# A nanobody interface with the NS3b DRBM domain of bat coronavirus HKU4

The starting design is a 117-residue nanobody modelled against the DRBM domain of non-structural protein 3b from bat coronavirus HKU4. All structures and binding effects described here are computed, not measured. Both chains are numbered sequentially, without an antibody numbering scheme.

Target: DYVSLLNQFWQKQIKSYKETPSQYHYLYPPRFFYKPVLGNLQHPTKWCCTIKFYEYSAQATECTKASAKQDAARLICEQLQA

Starting nanobody: QVQLVESGGGLVQPGGSLRLSCAASRSSSRILAAGWYRQAPGKERESVASHPSGSPPVYADSVKGRFTISRDNAKNTVYLQMNSLKPEDTAVYYCTTLAARSAEFSWGQGTQVTVSS

Structure prediction before any mutation:
Amino acid sequence: DYVSLLNQFWQKQIKSYKETPSQYHYLYPPRFFYKPVLGNLQHPTKWCCTIKFYEYSAQATECTKASAKQDAARLICEQLQA
Amino acid sequence: QVQLVESGGGLVQPGGSLRLSCAASRSSSRILAAGWYRQAPGKERESVASHPSGSPPVYADSVKGRFTISRDNAKNTVYLQMNSLKPEDTAVYYCTTLAARSAEFSWGQGTQVTVSS
């Protein structure tokens, strides 16, 4: 579950931040954006999820918002591990 | 655990300049955010500059226009260019970084900056 992994990464960042001597560093949470993708019948058949997190950005398009979010989260997690 | 080493401090006359460096030894991880804070004797810590990747730097009002935070991502090195130094800038300066892989902040042991005639 890549959405859970991304959230765990964010929570670890928050925990580490509380231990720092300085509180001036910004905590920059993952931001999620959604657009419907219309099919041939002029109704949404898919969803595009974009995740922005610091310098990283990723998009994925899937049949549901949830599955698009999971795929975009996977791409962000891969960039963090690079 | 990433080890940070600050350098570039010293004694300088008012109006002078110094460039502080902060390097992560043996790091294979990108820096998501970097910052500098300082502490003068008998005073509380204050943040000086902060630079999260993907956003512009933010500075304390007392140093705006005089100090510039920057990074060399190829060297995993963070800098603080300090111009037009004043006696009030005298402090131990510490850097902090947030690593991409670990999601952990690190900080160094500090470098002394003294601005005096």

The nanobody's CDR3 lies along the target helix bearing Phe9, Lys12 and Ser16. CDR1 and CDR2 meet target Tyr54, Glu55 and Tyr56, while CDR2 and the framework cradle the target loop from Thr20 to Tyr28. Each step mutates the parent, the best design so far. Mutated residues always belong to the nanobody, and their partners to the target.

## CDR3 and CDR1 against the helix and Tyr56

Step 1 changes leucine 32 to glutamine, threonine 96 to valine and phenylalanine 105 to leucine. A large loss is predicted, with no reliable pose. In the parent, Leu32 packs among target Phe9, Tyr54 and Tyr56, Thr96 hydrogen-bonds to His25, and Phe105 nestles against Ser16, Tyr17, Thr20, His25 and Leu27. Added polarity, a missing hydroxyl or a lost ring could each contribute.

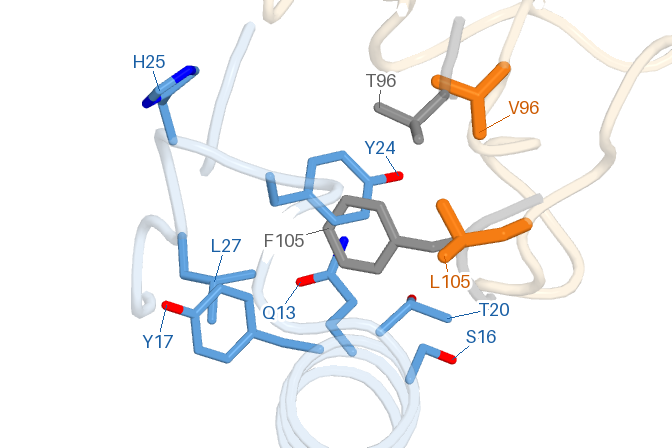
Phenylalanine 105 to leucine and threonine 96 to valine near target Tyr17, His25 and Leu27, with old side chains gray, new ones orange and target residues blue. Each close-up shows one of several predicted models, with close polar atoms joined by dashes; the discussion ignores those that don't recur across predictions.

Step 2, arginine 30 to lysine, tyrosine 59 to phenylalanine and alanine 103 to serine, is predicted to be neutral. Lys30 gives up hydrogen bonds to target Tyr56 and the Gln79 backbone but packs against Tyr56 and Ala82. Ser103 keeps alanine's contacts with Phe9 and Lys12, and position 59 has no steady partner. The parent stays.

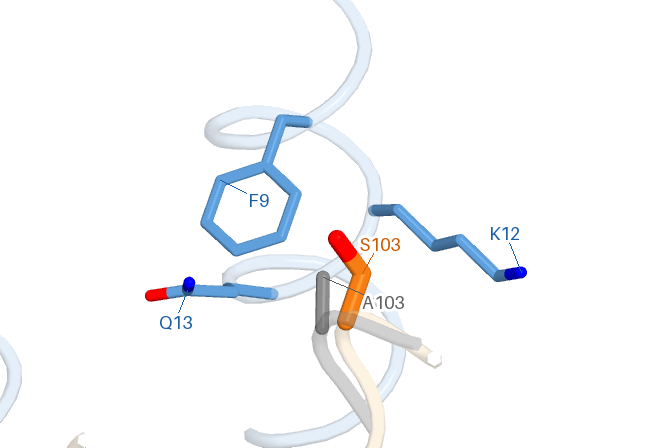
Alanine 103 to serine beside target Phe9, Lys12 and Gln13.

Step 3 combines leucine 32 to tryptophan, glycine 35 to methionine and tyrosine 59 to phenylalanine. Computed binding falls steeply, and placement becomes uncertain. Since Phe59 was tolerated before, suspicion falls on the added bulk at Leu32, among the target's aromatic rings, or at Gly35, which grazes His25.

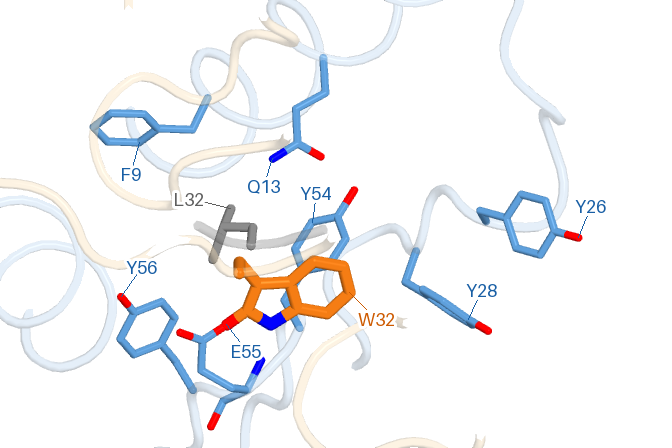
Leucine 32 to tryptophan among target Phe9, Tyr54 and Tyr56.

Step 4 takes serine 50 to proline, alanine 103 to arginine and phenylalanine 105 to tyrosine. The set is predicted to be strongly deleterious and yields no trustworthy pose. Proline may distort the strand where Ser50 meets target Tyr24, arginine brings positive charge beside Lys12, and tyrosine's hydroxyl may not fit the site Phe105 occupies.

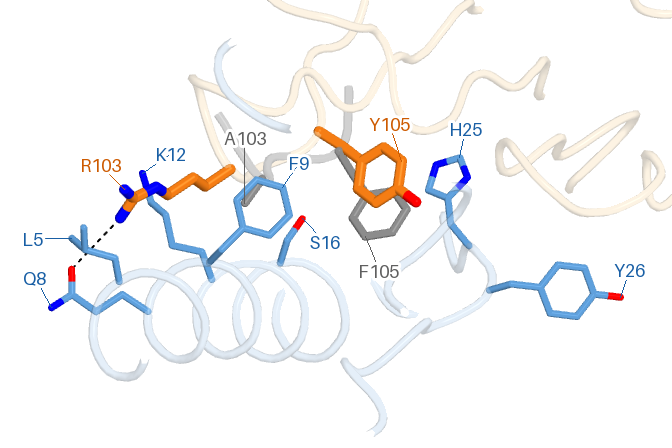
Phenylalanine 105 to tyrosine and alanine 103 to arginine near target Phe9, Lys12 and Ser16.

In step 5, glycine 35 to phenylalanine, proline 52 to aspartate, alanine 100 to isoleucine and phenylalanine 105 to methionine give a predicted loss. The binding mode is unresolved. Possible causes include a charge where Pro52 packed on target Tyr54, crowding at two small residues, and the missing ring at 105.

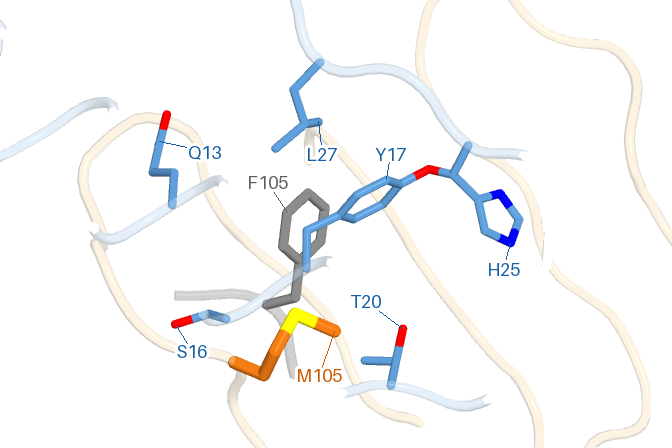
Phenylalanine 105 to methionine near target Ser16, Tyr17 and Leu27.

Step 6 mutates arginine 30 to phenylalanine, serine 55 to methionine and valine 58 to methionine. Computed binding goes down, without a dependable pose. Phenylalanine cannot supply Arg30's side-chain hydrogen bonds, and flexible methionine may fit target Tyr26 less neatly than Val58 does.

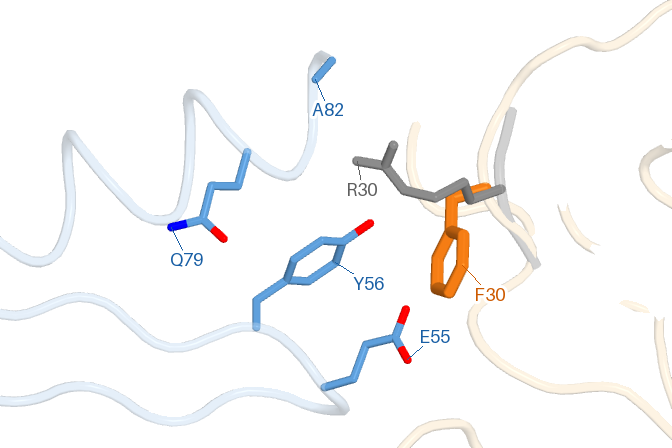
Arginine 30 to phenylalanine near target Glu55, Tyr56 and Gln79.

Step 7 introduces leucine 32 to methionine, alanine 34 to arginine, serine 50 to asparagine and phenylalanine 105 to leucine. These are predicted to be deleterious, and the nanobody finds no settled position. Ala34 only brushes target His25, so arginine may lack room there, though the other mutations all alter established packing.

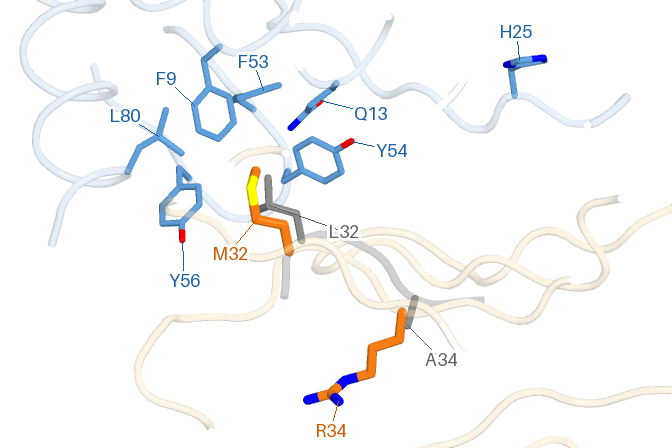
Leucine 32 to methionine and alanine 34 to arginine near target Phe9, His25 and Tyr54.

Step 8, leucine 32 to isoleucine, alanine 33 to valine and alanine 34 to methionine, brings a predicted loss and an uncertain pose. All three remain hydrophobic, which points to shape: earlier branching at 32, or extra volume beside target His25.

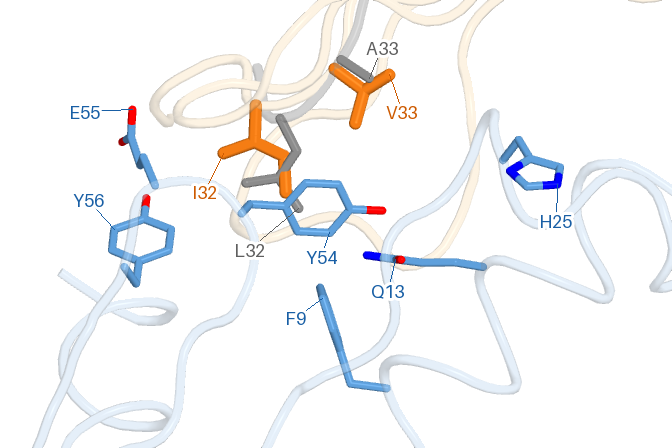
Leucine 32 to isoleucine and alanine 33 to valine near target His25, Tyr54 and Tyr56.

Step 9 changes arginine 30 to serine, threonine 96 to serine, alanine 100 to proline and arginine 101 to glutamine. Computed binding declines, and no pose is secure. Serine is probably too short to replace Arg30 against target Tyr56, while proline may reshape CDR3 where it skirts Phe9 and Leu80.

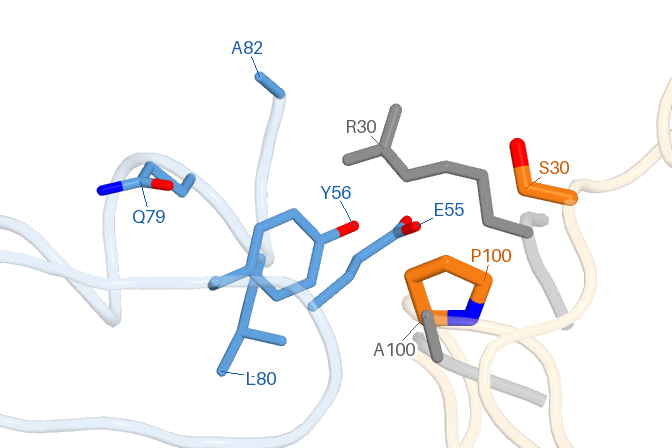
Arginine 30 to serine and alanine 100 to proline near target Tyr56, Gln79 and Leu80.

## The helix end and the tyrosine-rich loop

Step 10 combines serine 29 to glycine, alanine 34 to serine, serine 55 to phenylalanine and glutamate 104 to arginine. The set is predicted to be beneficial and becomes the parent. Position 104 still packs on target Ser16 but trades a salt bridge with Lys12 for one with Glu19. Phe55 rests against Tyr28, which serine only grazed, and Leu32 gains Leu80. Hydrogen bonds from Arg30 to Gln79 and Ser102 to Lys12 disappear. The new charge pair and added packing are plausible contributors, but neither is isolated.

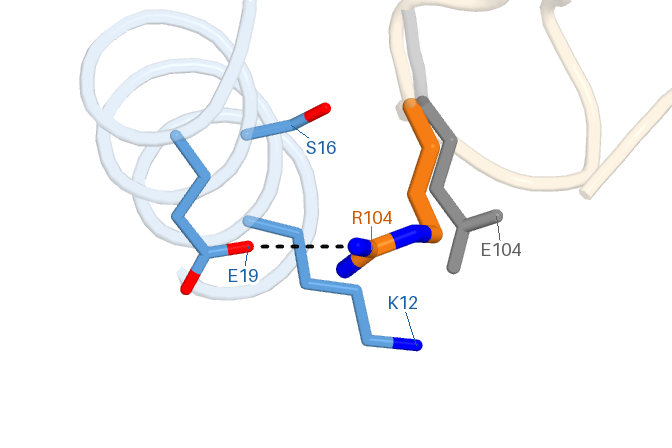
Glutamate 104 to arginine beside target Lys12, Ser16 and Glu19.

Step 11 takes serine 34 to glutamate, serine 50 to threonine and phenylalanine 55 to alanine. A large predicted loss follows. Position 50 shifts from target Tyr24 to His25, Glu34 has no steady partner, and Ala55 still reaches Tyr28. Farther away, nanobody Phe105 loses Thr20 and Trp107 loses Pro21, suggesting that the target loop sits differently.

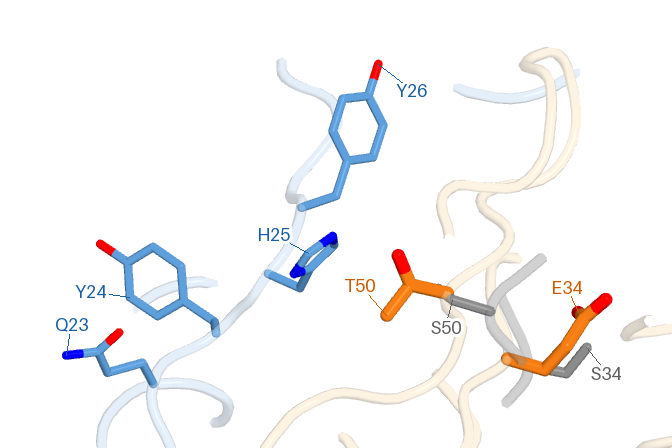
Serine 50 to threonine and serine 34 to glutamate beside target Tyr24, His25 and Tyr26.

Step 12, proline 52 to valine, proline 57 to isoleucine and alanine 99 to phenylalanine, gives a predicted gain and is carried forward. Pro52 packed on target Tyr28 and Tyr54, whereas valine lies among Tyr24, Tyr26 and Tyr54. Nanobody Gly35 gains a backbone hydrogen bond to Tyr24, and Phe55 adds Tyr26. Arg30 exchanges packing on Tyr56 for a salt bridge with Glu55, while Leu32 leaves Phe9 and Leu80. Ile57 and Phe99 make no steady contact, so any contribution from them is probably indirect.

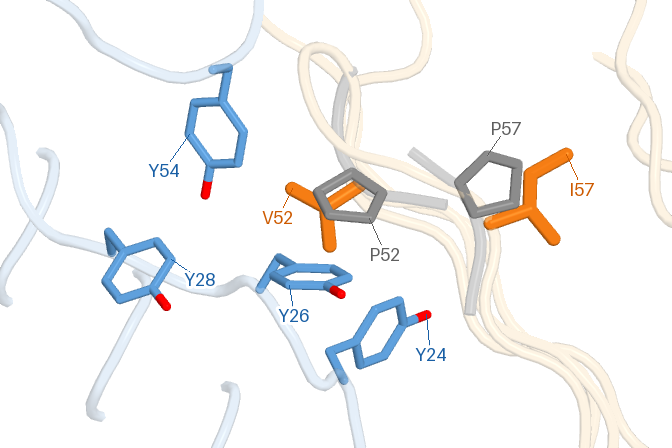
Proline 52 to valine and proline 57 to isoleucine near target Tyr24, Tyr26 and Tyr54.

## Around Tyr24 and the flanking contacts

Step 13 mutates leucine 32 to phenylalanine, serine 50 to lysine and phenylalanine 105 to asparagine. Computed binding drops sharply, leaving no credible pose. Ser50 and Phe105 both pack on target Tyr24 in this parent, and neither a long charged chain nor a small amide seems suited to that role.

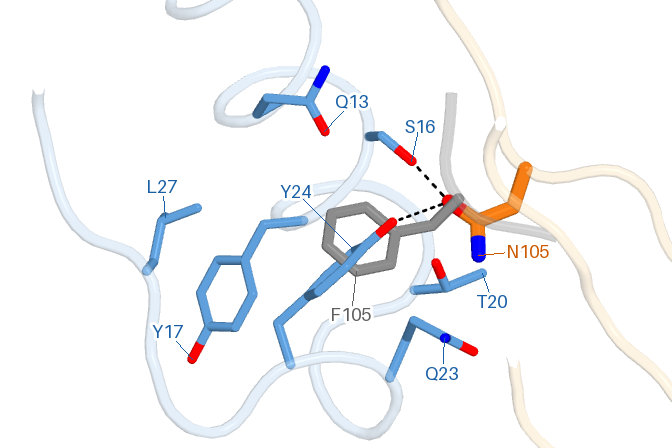
Phenylalanine 105 to asparagine near target Tyr17, Tyr24 and Leu27.

In step 14, arginine 30 to asparagine, serine 50 to isoleucine, serine 102 to tyrosine and alanine 103 to tyrosine are predicted to be highly deleterious. Asn30 loses the salt bridge with target Glu55, and Ile50 packs on Tyr26 instead of Tyr24. Tyr103 retains Phe9 and Lys12 but lacks alanine's backbone hydrogen bond to Gln13, while Tyr102 finds no steady partner. Nanobody Thr96 also loses its backbone bond to Tyr24.

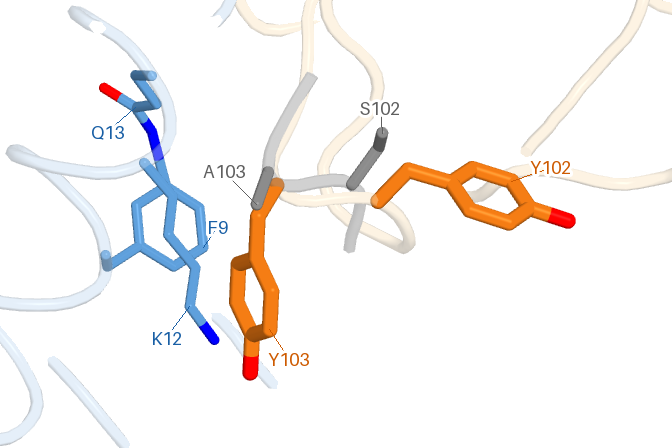
Alanine 103 to tyrosine and serine 102 to tyrosine near target Phe9, Lys12 and Gln13.

Step 15 introduces serine 34 to aspartate, phenylalanine 55 to serine and threonine 97 to lysine. Computed binding is essentially unchanged, and the parent is retained. Positions 34 and 97 still only skim target Tyr24. Ser55 keeps Tyr26 but loses Tyr28, and nanobody Arg101 loses its hydrogen bond to Ala82. The ring at 55 thus appears dispensable in this setting.

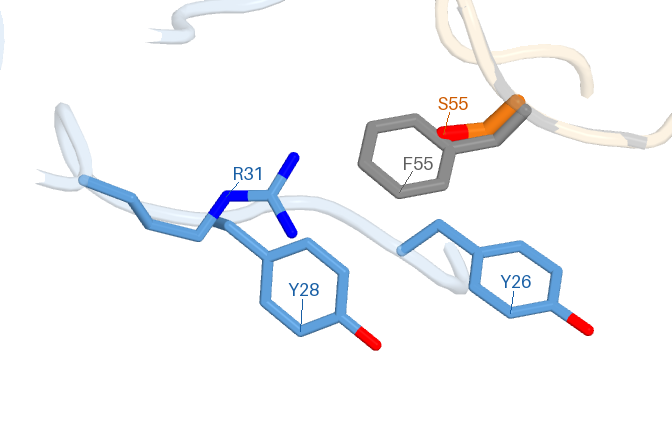
Phenylalanine 55 to serine near target Tyr26, Tyr28 and Arg31.

Step 16 changes arginine 30 to leucine, serine 50 to lysine, threonine 96 to tryptophan and alanine 100 to glycine. The predicted loss is large, and the complex cannot be placed reliably. Leucine cannot pair with target Glu55, and tryptophan may crowd the site where Thr96 packs on Ser22 and hydrogen-bonds to Tyr24.

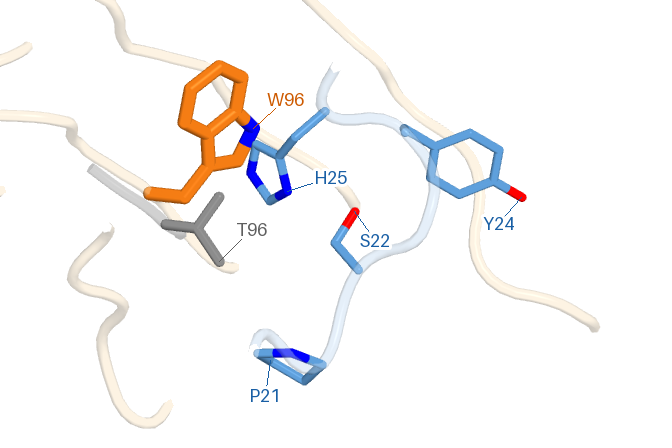
Threonine 96 to tryptophan beside target Pro21, Ser22 and Tyr24.

## The interface as a whole

The best design comes from step 12 and includes the mutations of step 10. Its predicted binding is far better than that of the start, with a moderately confident interface.

Final nanobody: QVQLVESGGGLVQPGGSLRLSCAASRSSGRILASGWYRQAPGKERESVASHVSGFPIVYADSVKGRFTISRDNAKNTVYLQMNSLKPEDTAVYYCTTLFARSARFSWGQGTQVTVSS

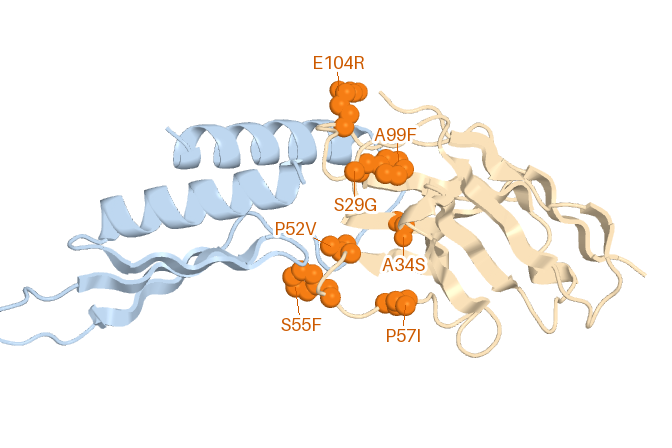
The final complex, with the target pale blue, the nanobody pale orange and side chains that differ from the start as orange spheres.

The predictions favor a close fit around target Tyr24, using small nanobody residues (Gly35, Ser50), a hydrogen-bonding Thr96 and a compact, hydrophobic Val52. They favor Phe105 against target Tyr17, Tyr24 and Leu27, Leu32 against Tyr54 and Tyr56, and a small residue at 103 beside the helix. Long basic side chains suit the edges, with Arg30 facing target Glu55 and Arg104 facing Glu19.

Every set that replaces Leu32, Ser50, Thr96 or Phe105 gives a predicted loss, as does every set that enlarges Gly35, puts a bulky residue at 103 or removes the charge at 30. Because mutations always come in groups, these patterns do not establish individual effects, but they are the changes the predictions suggest avoiding.